Editing a nanobody against a PadR-family protein

Our target is the transcription regulator PadR N-terminal domain-containing protein from the Terrabacteria group.

Here is its sequence: MARTMSEPTYFILAALLDGPSHGYGVIKLAEQESGGRVRLAVGTLYGALDRLAGAGLVELDREETVQGRPRRYYRITPAGREAVTAEAERMRQAARAVTRRISPRTAQA

And here is the starting nanobody, numbered sequentially along the chain: QLQLVESGGGLVQAGGSMRLSCAASRNTDDFIMGWHRQAPGKQRELVAKIYRTHPDYADSVKGRFTISRDNTKNTVYLQMNSLKVEDTAVYYCAAVDVLTLDPYWGQGTQVTVSS

The predicted pose of the binder on its target:
């Protein structure tokens, strides 16, 4: 089986590139940036964040109470930043294999 | 899917140096590679990890231990200098696949530091 980063993992990490965020913020950004393909239930998101934290790609930044409910903020680690950056480059190279062939930049008449 | 084989452990005098090696069964560019240790009666603890060019160390070993990797040999090293008796432990090579989040462990190698 080919080893690939899942779209949920990719967009969760991407949502954290600009700084720490809480679960709702991550869900919202992941849905927006994936064009609606990544829609995470709250429980699913926190399960994914726990797995990512166990792997060392994210970490808990802080926890606070907002309107009587706990709110955990997560931040991306240096390893997480490099992992998502490497995956983005892999996808860019794959896209160029297609766009190079159907949309050449050569000045041919 | 990934196999890890440690080597290099043994007996060393306090103040001495030792290098551990961990040979991986394939390329490790997409893995967080690391070393953990477990002393008798203690919990296993992270010693050092490296992802690509980014090492990270436990406070107890900073300045004394260096983690490095040789991608041409799929091998990760732990250079241990200024060894102390409290560094005595079984050292395990570990890997986490950053794409799948699957963990992998070696069998461990004993390091014994005598006074």
């Amino acid at each position: 089986m080919a080893r690939t980063m899942s779209e949920p993992t990719y967009f969760i990490l991407a949502a954290l590139l600009d700084g720490p965020s809480h679960g709702y913020g991550v869900i919202k950004l992941a849905e927006q940036e994936s064009g609606g393909r990544v829609r995470l239930a709250v429980g699913t998101l926190y399960g994914a964040l726990d797995r990512l934290a166990g792997a060392g790609l994210v970490e808990l930044d802080r926890e606070e109470t907002v309107q009587g409910r706990p709110r955990r903020y997560y931040r991306i680690t240096p390893a997480g930043r490099e992992a998502v950056t490497a995956e983005a480059e892999r996808m860019r190279q794959a896209a160029r294999a297609v766009t190079r062939r159907i949309s050449p930049r050569t000045a041919q008449a | 899917q990934l196999q890890l084989v440690e080597s290099g452990g043994g007996l060393v005098q306090a103040g001495g140096s030792m290098r551990l090696s961990c040979a991986a069964s394939r390329n490790t560019d997409d893995f967080i590679m690391g070393w953990h240790r477990q002393a008798p009666g203690k919990q296993r603890e992270l010693v050092a990890k490296i992802y690509r060019t980014h090492p990270d160390y436990a406070d107890s070993v900073k300045g004394r231990f260096t983690i490095s990797r040789d991608n041409t040999k799929n091998t990760v090293y732990l250079q241990m200098n200024s060894l102390k008796v409290e560094d005595t432990a079984v050292y395990y090579c570990a890997a986490v696949d950053v794409l799948t989040l699957d963990p992998y462990w070696g069998q461990g190698t004993q390091v014994t530091v005598s006074s």

Every structure and outcome I describe is predicted rather than measured, and real binding may differ.

We begin with D56K, which is predicted to be affinity-neutral. Asp56, in the binder's CDR2 loop, has no lasting contact with the target, and the lysine that replaces it only grazes the target's Glu59. Opposite charges attract, but so glancing an encounter probably adds little. The starting design remains the incumbent, the best so far and the one we edit next.

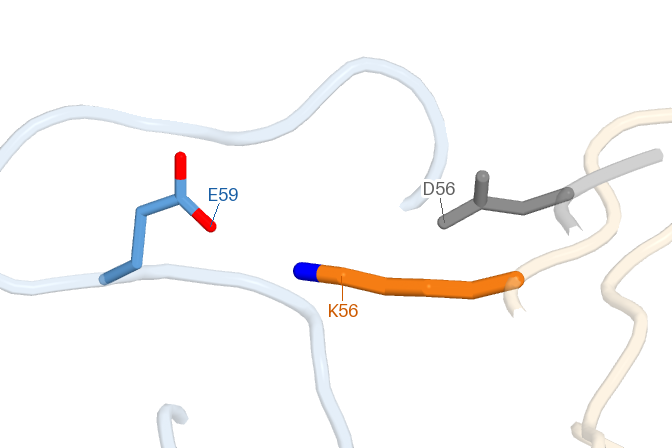
Here is D56K beside target Glu59, with the old side chain in gray, the new one in orange and the target in blue. In every panel, a dashed line is a polar contact in that particular model; the text goes by what most predictions agree on, which may be fewer bonds.

Now the binder receives Y51V/R52V/V98F, and the predicted outcome is a decline in binding. In the incumbent's CDR2, Tyr51 lies against the target's Ala79, Glu82 and Ala83, and Arg52 leans on that same glutamate. In CDR3, Val98 meets target Leu57 and Ala83. The mutant cannot be placed reliably on the target. Two contacting side chains shrink while another grows, and any of them could be responsible.

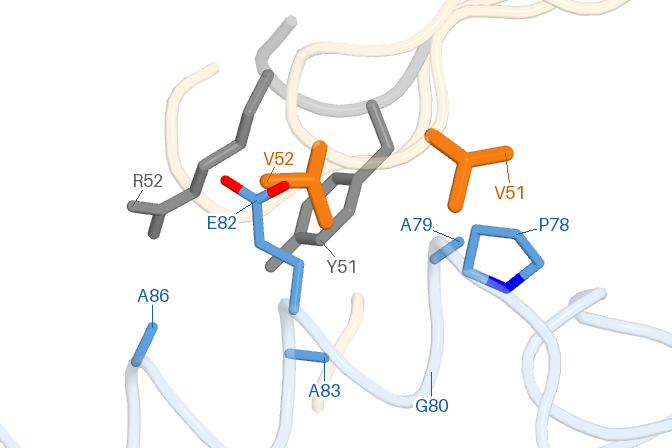
Y51V and R52V are laid onto the earlier pose, near target Ala79, Glu82 and Ala83.

With L99I, the complex is expected to form less readily. Leu99 in CDR3 rests against the target's Arg3, Thr4 and Met5, and with isoleucine there, no dependable binding arrangement emerges. The two side chains are equal in size, but isoleucine branches closer to the backbone, so I infer that shape matters here.

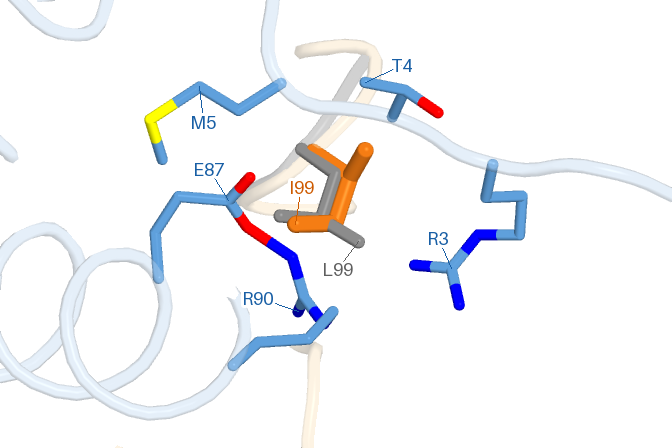
L99I is shown with target Arg3, Thr4 and Met5.

For Y51M/V98E/L101I, the prediction reads affinity-reducing. Alongside Tyr51 and Val98, this alters CDR3's Leu101, which sits against target Arg51 and Leu52. The mutant's position is uncertain, so we have only the old contacts to go on. A charged glutamate beside the target's nonpolar Leu57 and Ala83 could be costly, though we cannot separate it from the other edits.

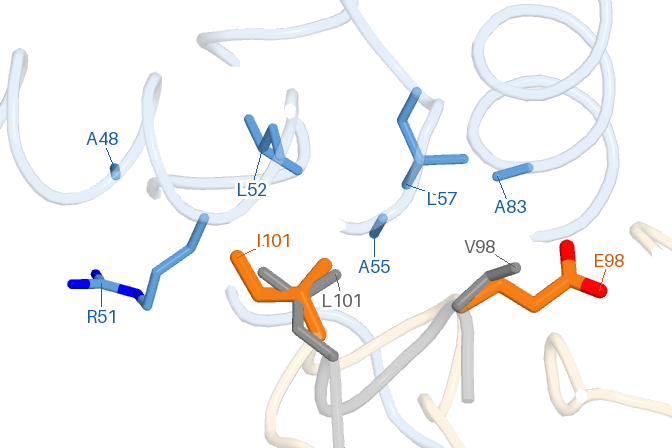
L101I and V98E appear with target Arg51, Leu52, Leu57 and Ala83.

The next change is H54T/L99V/L101F, and modelled binding declines. His54 in CDR2 presses against the target's Glu82 and hydrogen-bonds to it, a reach that the shorter threonine may lack. Both contacting leucines in CDR3 also change size and shape. With no trustworthy structure for this complex, the cause stays open.

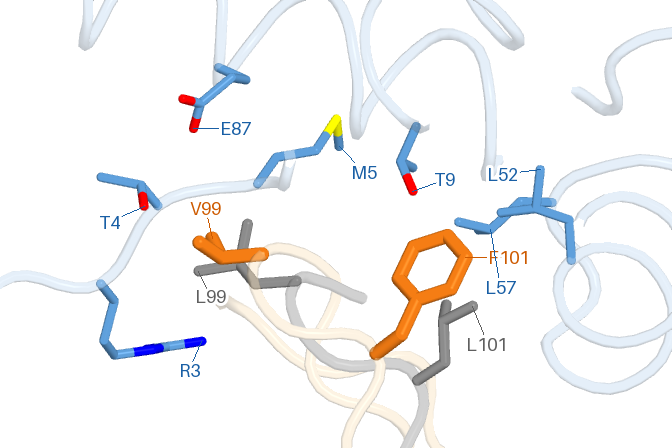
L99V and L101F are drawn with target Arg3, Met5, Leu52 and Leu57.

With V98F alone, the complex is predicted to form less readily. Valine's contacts with target Leu57 and Ala83 give way to an uncertain fit. Phenylalanine is hydrophobic too, but much larger, which suggests that this spot has limited room.

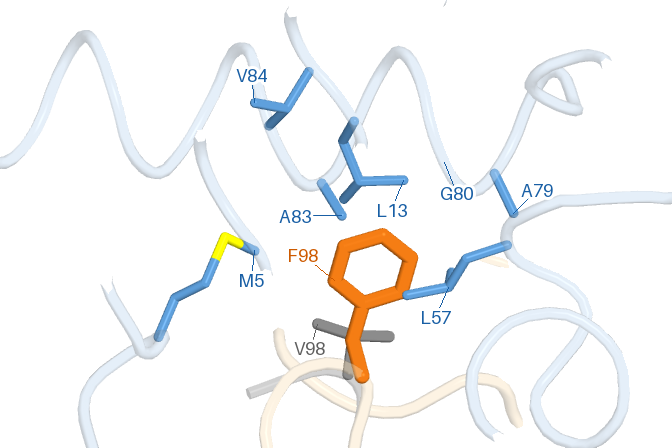
V98F is superimposed on the earlier pose, among target Leu57, Ala79, Gly80 and Ala83.

R26Q comes out as affinity-neutral in the prediction. Arg26 in CDR1 sits near the target's Arg3, positive beside positive, whereas the uncharged glutamine makes no persistent contact. Any repulsion it relieves is apparently minor. Our incumbent is still the starting design.

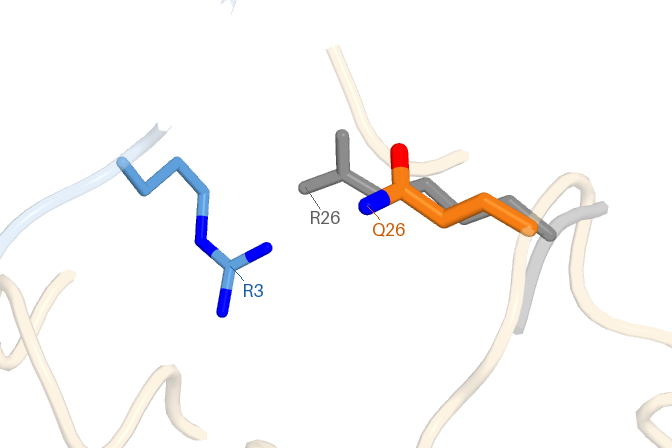
R26Q is shown with target Arg3.

We turn to R52K, and the predicted outcome is an improvement in binding. The binder's Arg52 lies against target Glu82, but also comes near the positively charged target Arg90. Lysine just brushes Glu82 and no longer makes that close approach. It plausibly keeps a positive charge near the glutamate while suffering less repulsion. This mutant becomes the incumbent, and R52K is carried forward.

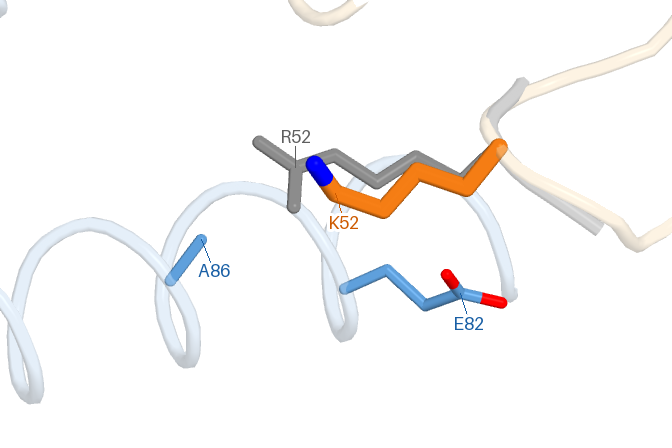
R52K appears beside target Glu82 and Ala86.

Upon I32V/V98K/L99M, the complex is expected to form far less readily. In the incumbent, CDR1's Ile32 skims target Ala55, Gly56, Leu57 and Ala79, Val98 still meets Leu57 and Ala83, and Leu99 now rests on Arg3 and Met5. The mutant finds no convincing placement. Lysine's charge in valine's nonpolar setting is one suspect, but the edits arrive together.

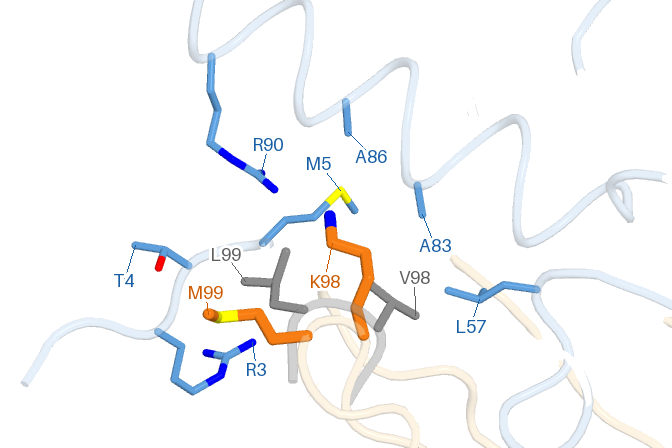
L99M and V98K are laid onto the earlier pose, with target Arg3, Met5, Leu57 and Ala83.

For I32V/Y51K/L99F, the prediction is strongly affinity-reducing. The binder's Tyr51 offers a broad ring to the target helix bearing Ala79, Glu82 and Ala83. Lysine might attract the glutamate, but would probably cover the alanines poorly. That remains a guess, since the binding geometry is unresolved and binder Ile32 and Leu99 change as well.

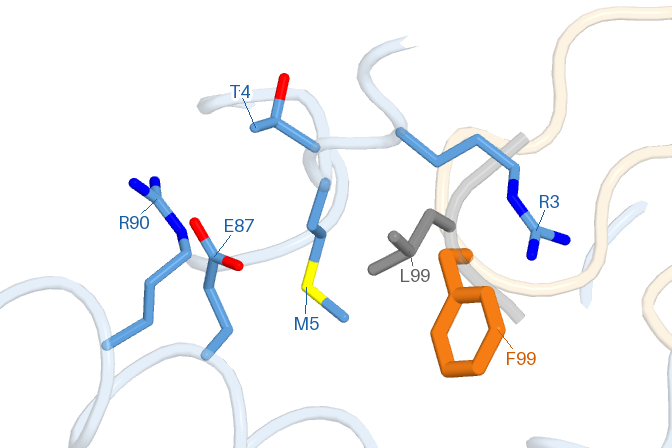
L99F is drawn with target Arg3, Thr4 and Met5.

The binder next takes F31Y/L99A/L101G, and computed binding falls steeply. Its Phe31 and Leu99 both touch target Arg3, while its Leu101 lies across Arg51, Leu52 and Ala55. Tyrosine adds a hydroxyl, while alanine and glycine strip away much of CDR3's hydrophobic surface, and glycine may loosen the loop too. Those losses could explain why no clear docking emerges, although none is tested alone.

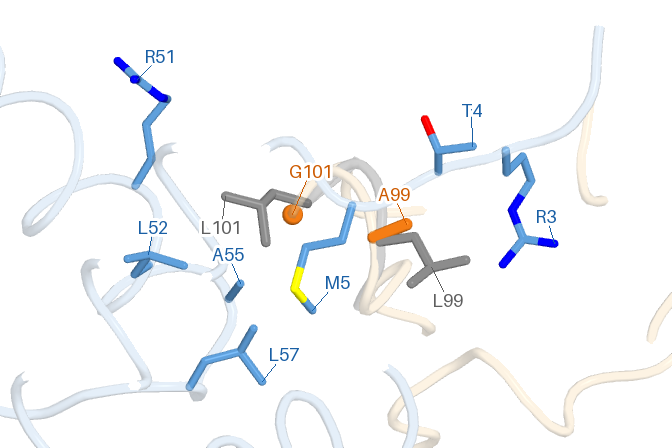
L99A and L101G are overlaid on the earlier pose, near target Arg3, Met5, Arg51 and Leu52.

With I32M/Y51N/V96A, the complex is predicted to form much less readily. Val96 in CDR3 nestles against target Ala55, and alanine would have less reach. Asparagine removes the binder's Tyr51 ring from its helix contacts, and methionine replaces the lightly engaged Ile32. Lost packing is a reasonable reading, but the new contacts cannot be established.

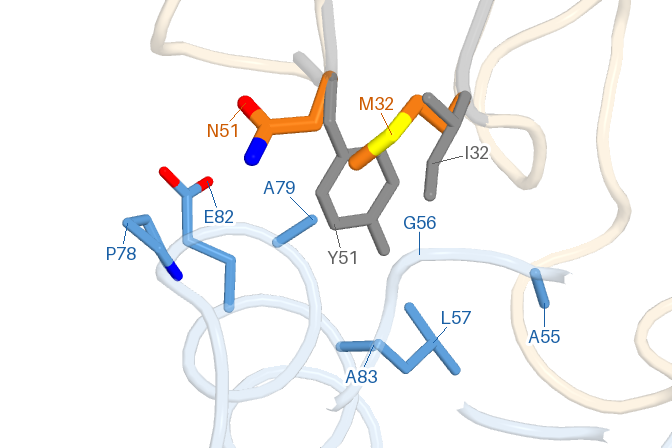
Y51N and I32M are set on the earlier pose, with target Ala55, Leu57, Ala79 and Glu82.

K52R/V96I/D102N is predicted to be affinity-reducing. The binder's Ile96 meets target Ala55 just as valine does, and position 102 in CDR3 has no stable contact before or after. The restored Arg52, however, again approaches target Arg90. That fits the repulsion we inferred earlier, without clearing the other edits.

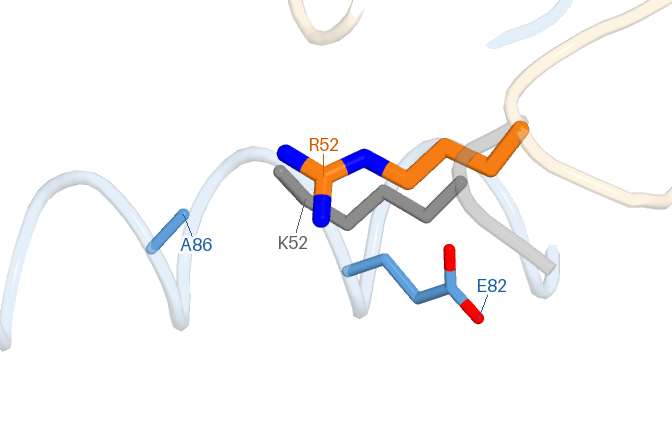
K52R is shown beside target Glu82 and Ala86.

Now we have L99F by itself, and the expected outcome is a large decline in binding. Leucine fits against target Arg3 and Met5, whereas the phenylalanine mutant has no well-defined position. A rigid, bulky ring seems a poor match for this stretch of the target.

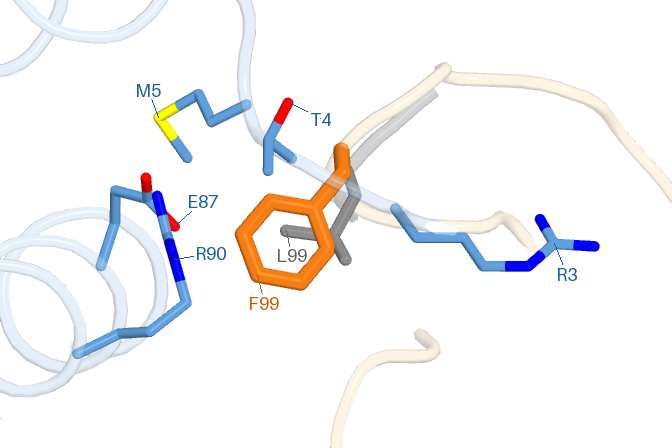
L99F appears with target Arg3, Met5, Glu87 and Arg90.

Upon K52R/V96I/D97N, the modelled complex forms far less readily. Asp97 in CDR3 makes a salt bridge with target Arg3, and asparagine lacks the charge to sustain it. The same two companion edits did less harm alongside D102N, whereas here the binder cannot be positioned with any assurance. That comparison points to the salt bridge as important.

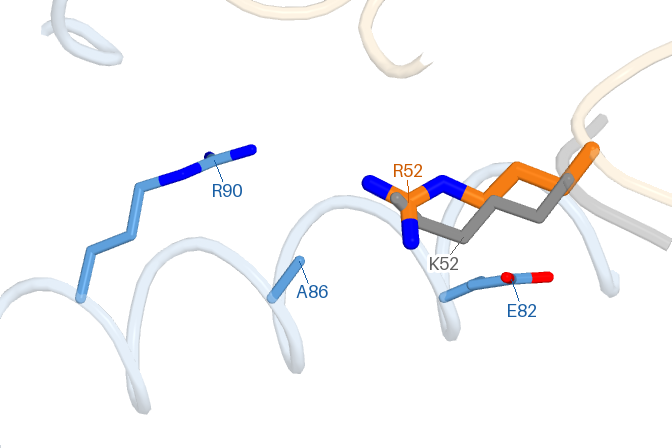
K52R is drawn with target Glu82, Ala86 and Arg90.

L99I returns, now in the presence of Lys52, and the prediction is strongly affinity-reducing. Once more, leucine's contacts with target Arg3 and Met5 give way to an unsettled complex. The apparent preference for leucine's shape holds in both backgrounds, and the incumbent still carries only R52K.

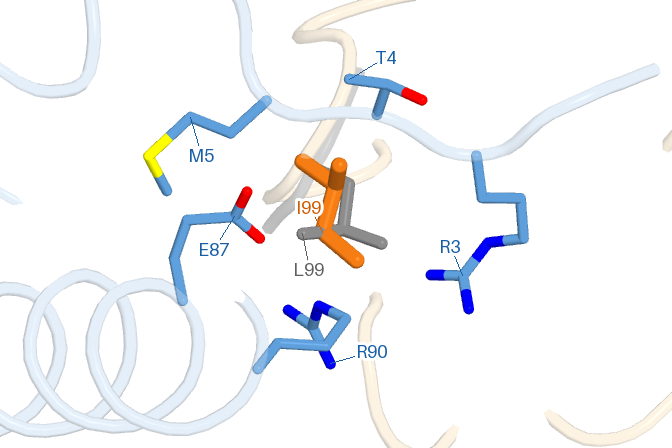
L99I is shown among target Arg3, Met5, Glu87 and Arg90.

The binder now receives I32T/V96I/P103S, and the predicted outcome is a large improvement in binding. Where Ile32 only skims the surface, Thr32 settles against target Ala55 and hydrogen-bonds to its backbone, something isoleucine's side chain cannot do. Ile96 keeps the Ala55 contact and extends to target Gly54. Position 103 in CDR3 has no regular contact as either proline or serine.

Elsewhere, the binder's Lys49 gains a hydrogen bond to the backbone of target Ala53, and its His54 gains contact with Ala79, while its Val98 loses Ala83. The target's small alanines and glycine probably leave the backbone accessible to polar partners. Still, no single edit gets the credit, and V96I also appears in mutants that fare worse. All three edits pass into the new incumbent.

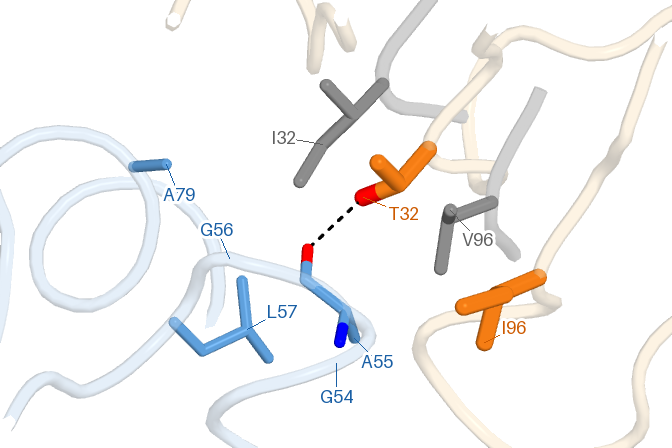
I32T and V96I appear with target Gly54, Ala55, Gly56 and Leu57.

With V98L, the complex is expected to form far less readily. Leucine keeps valine's contact with target Leu57 and adds Ala55. The binder's Phe31 also comes against target Arg3, and its Lys49 gains a hydrogen bond to the backbone of Gly54. These added contacts do not explain the decline, and we keep valine.

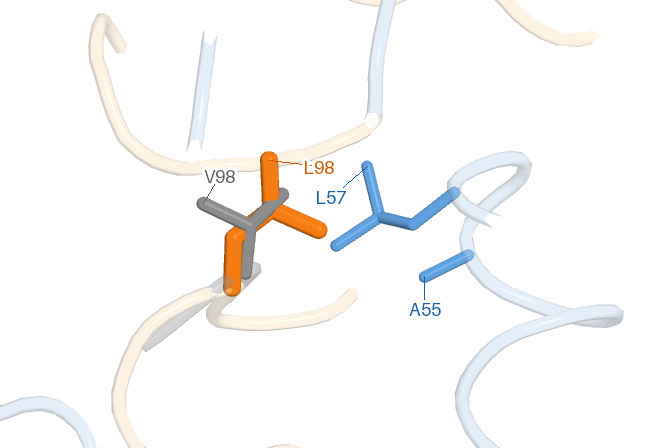
V98L is drawn beside target Ala55 and Leu57.

The best design overall therefore carries I32T/R52K/V96I/P103S. It is predicted to bind far better than the starting nanobody, though confidence in its modelled interface is only moderate.

Here is its sequence: QLQLVESGGGLVQAGGSMRLSCAASRNTDDFTMGWHRQAPGKQRELVAKIYKTHPDYADSVKGRFTISRDNTKNTVYLQMNSLKVEDTAVYYCAAIDVLTLDSYWGQGTQVTVSS

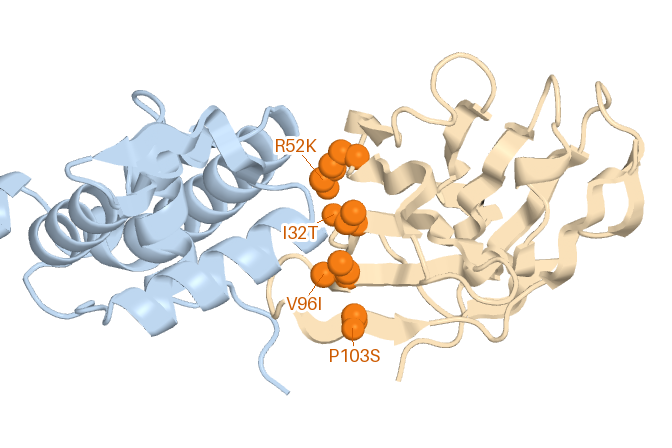
The whole final complex has the target in pale blue, the binder in pale orange and the side chains of I32T/R52K/V96I/P103S as orange spheres.

So what does this target want from a binder? The predictions favor a closely fitted hydrophobic CDR3, with Ile96 on target Gly54 and Ala55, Val98 on Leu57, Leu99 on Arg3 and Met5, and Leu101 on Arg51 and Leu52. The favored design answers target Arg3 with the acidic Asp30 and Asp97, and offers the target's backbone hydrogen bonds from the small, polar Thr32 and from Lys49. Along the helix around target Glu82, it keeps the rings of Tyr51 and His54, with lysine preferred to arginine at binder position 52.

The clearest evidence comes from single edits, which support Lys52 and argue against phenylalanine or leucine at binder position 98, and isoleucine or phenylalanine at 99. The combined edits suggest, less firmly, that we avoid putting a charge at 98, neutralizing Asp97, or replacing Tyr51 and Leu101. In this CDR3, the predictions favor particular side-chain shapes, and being hydrophobic is not enough.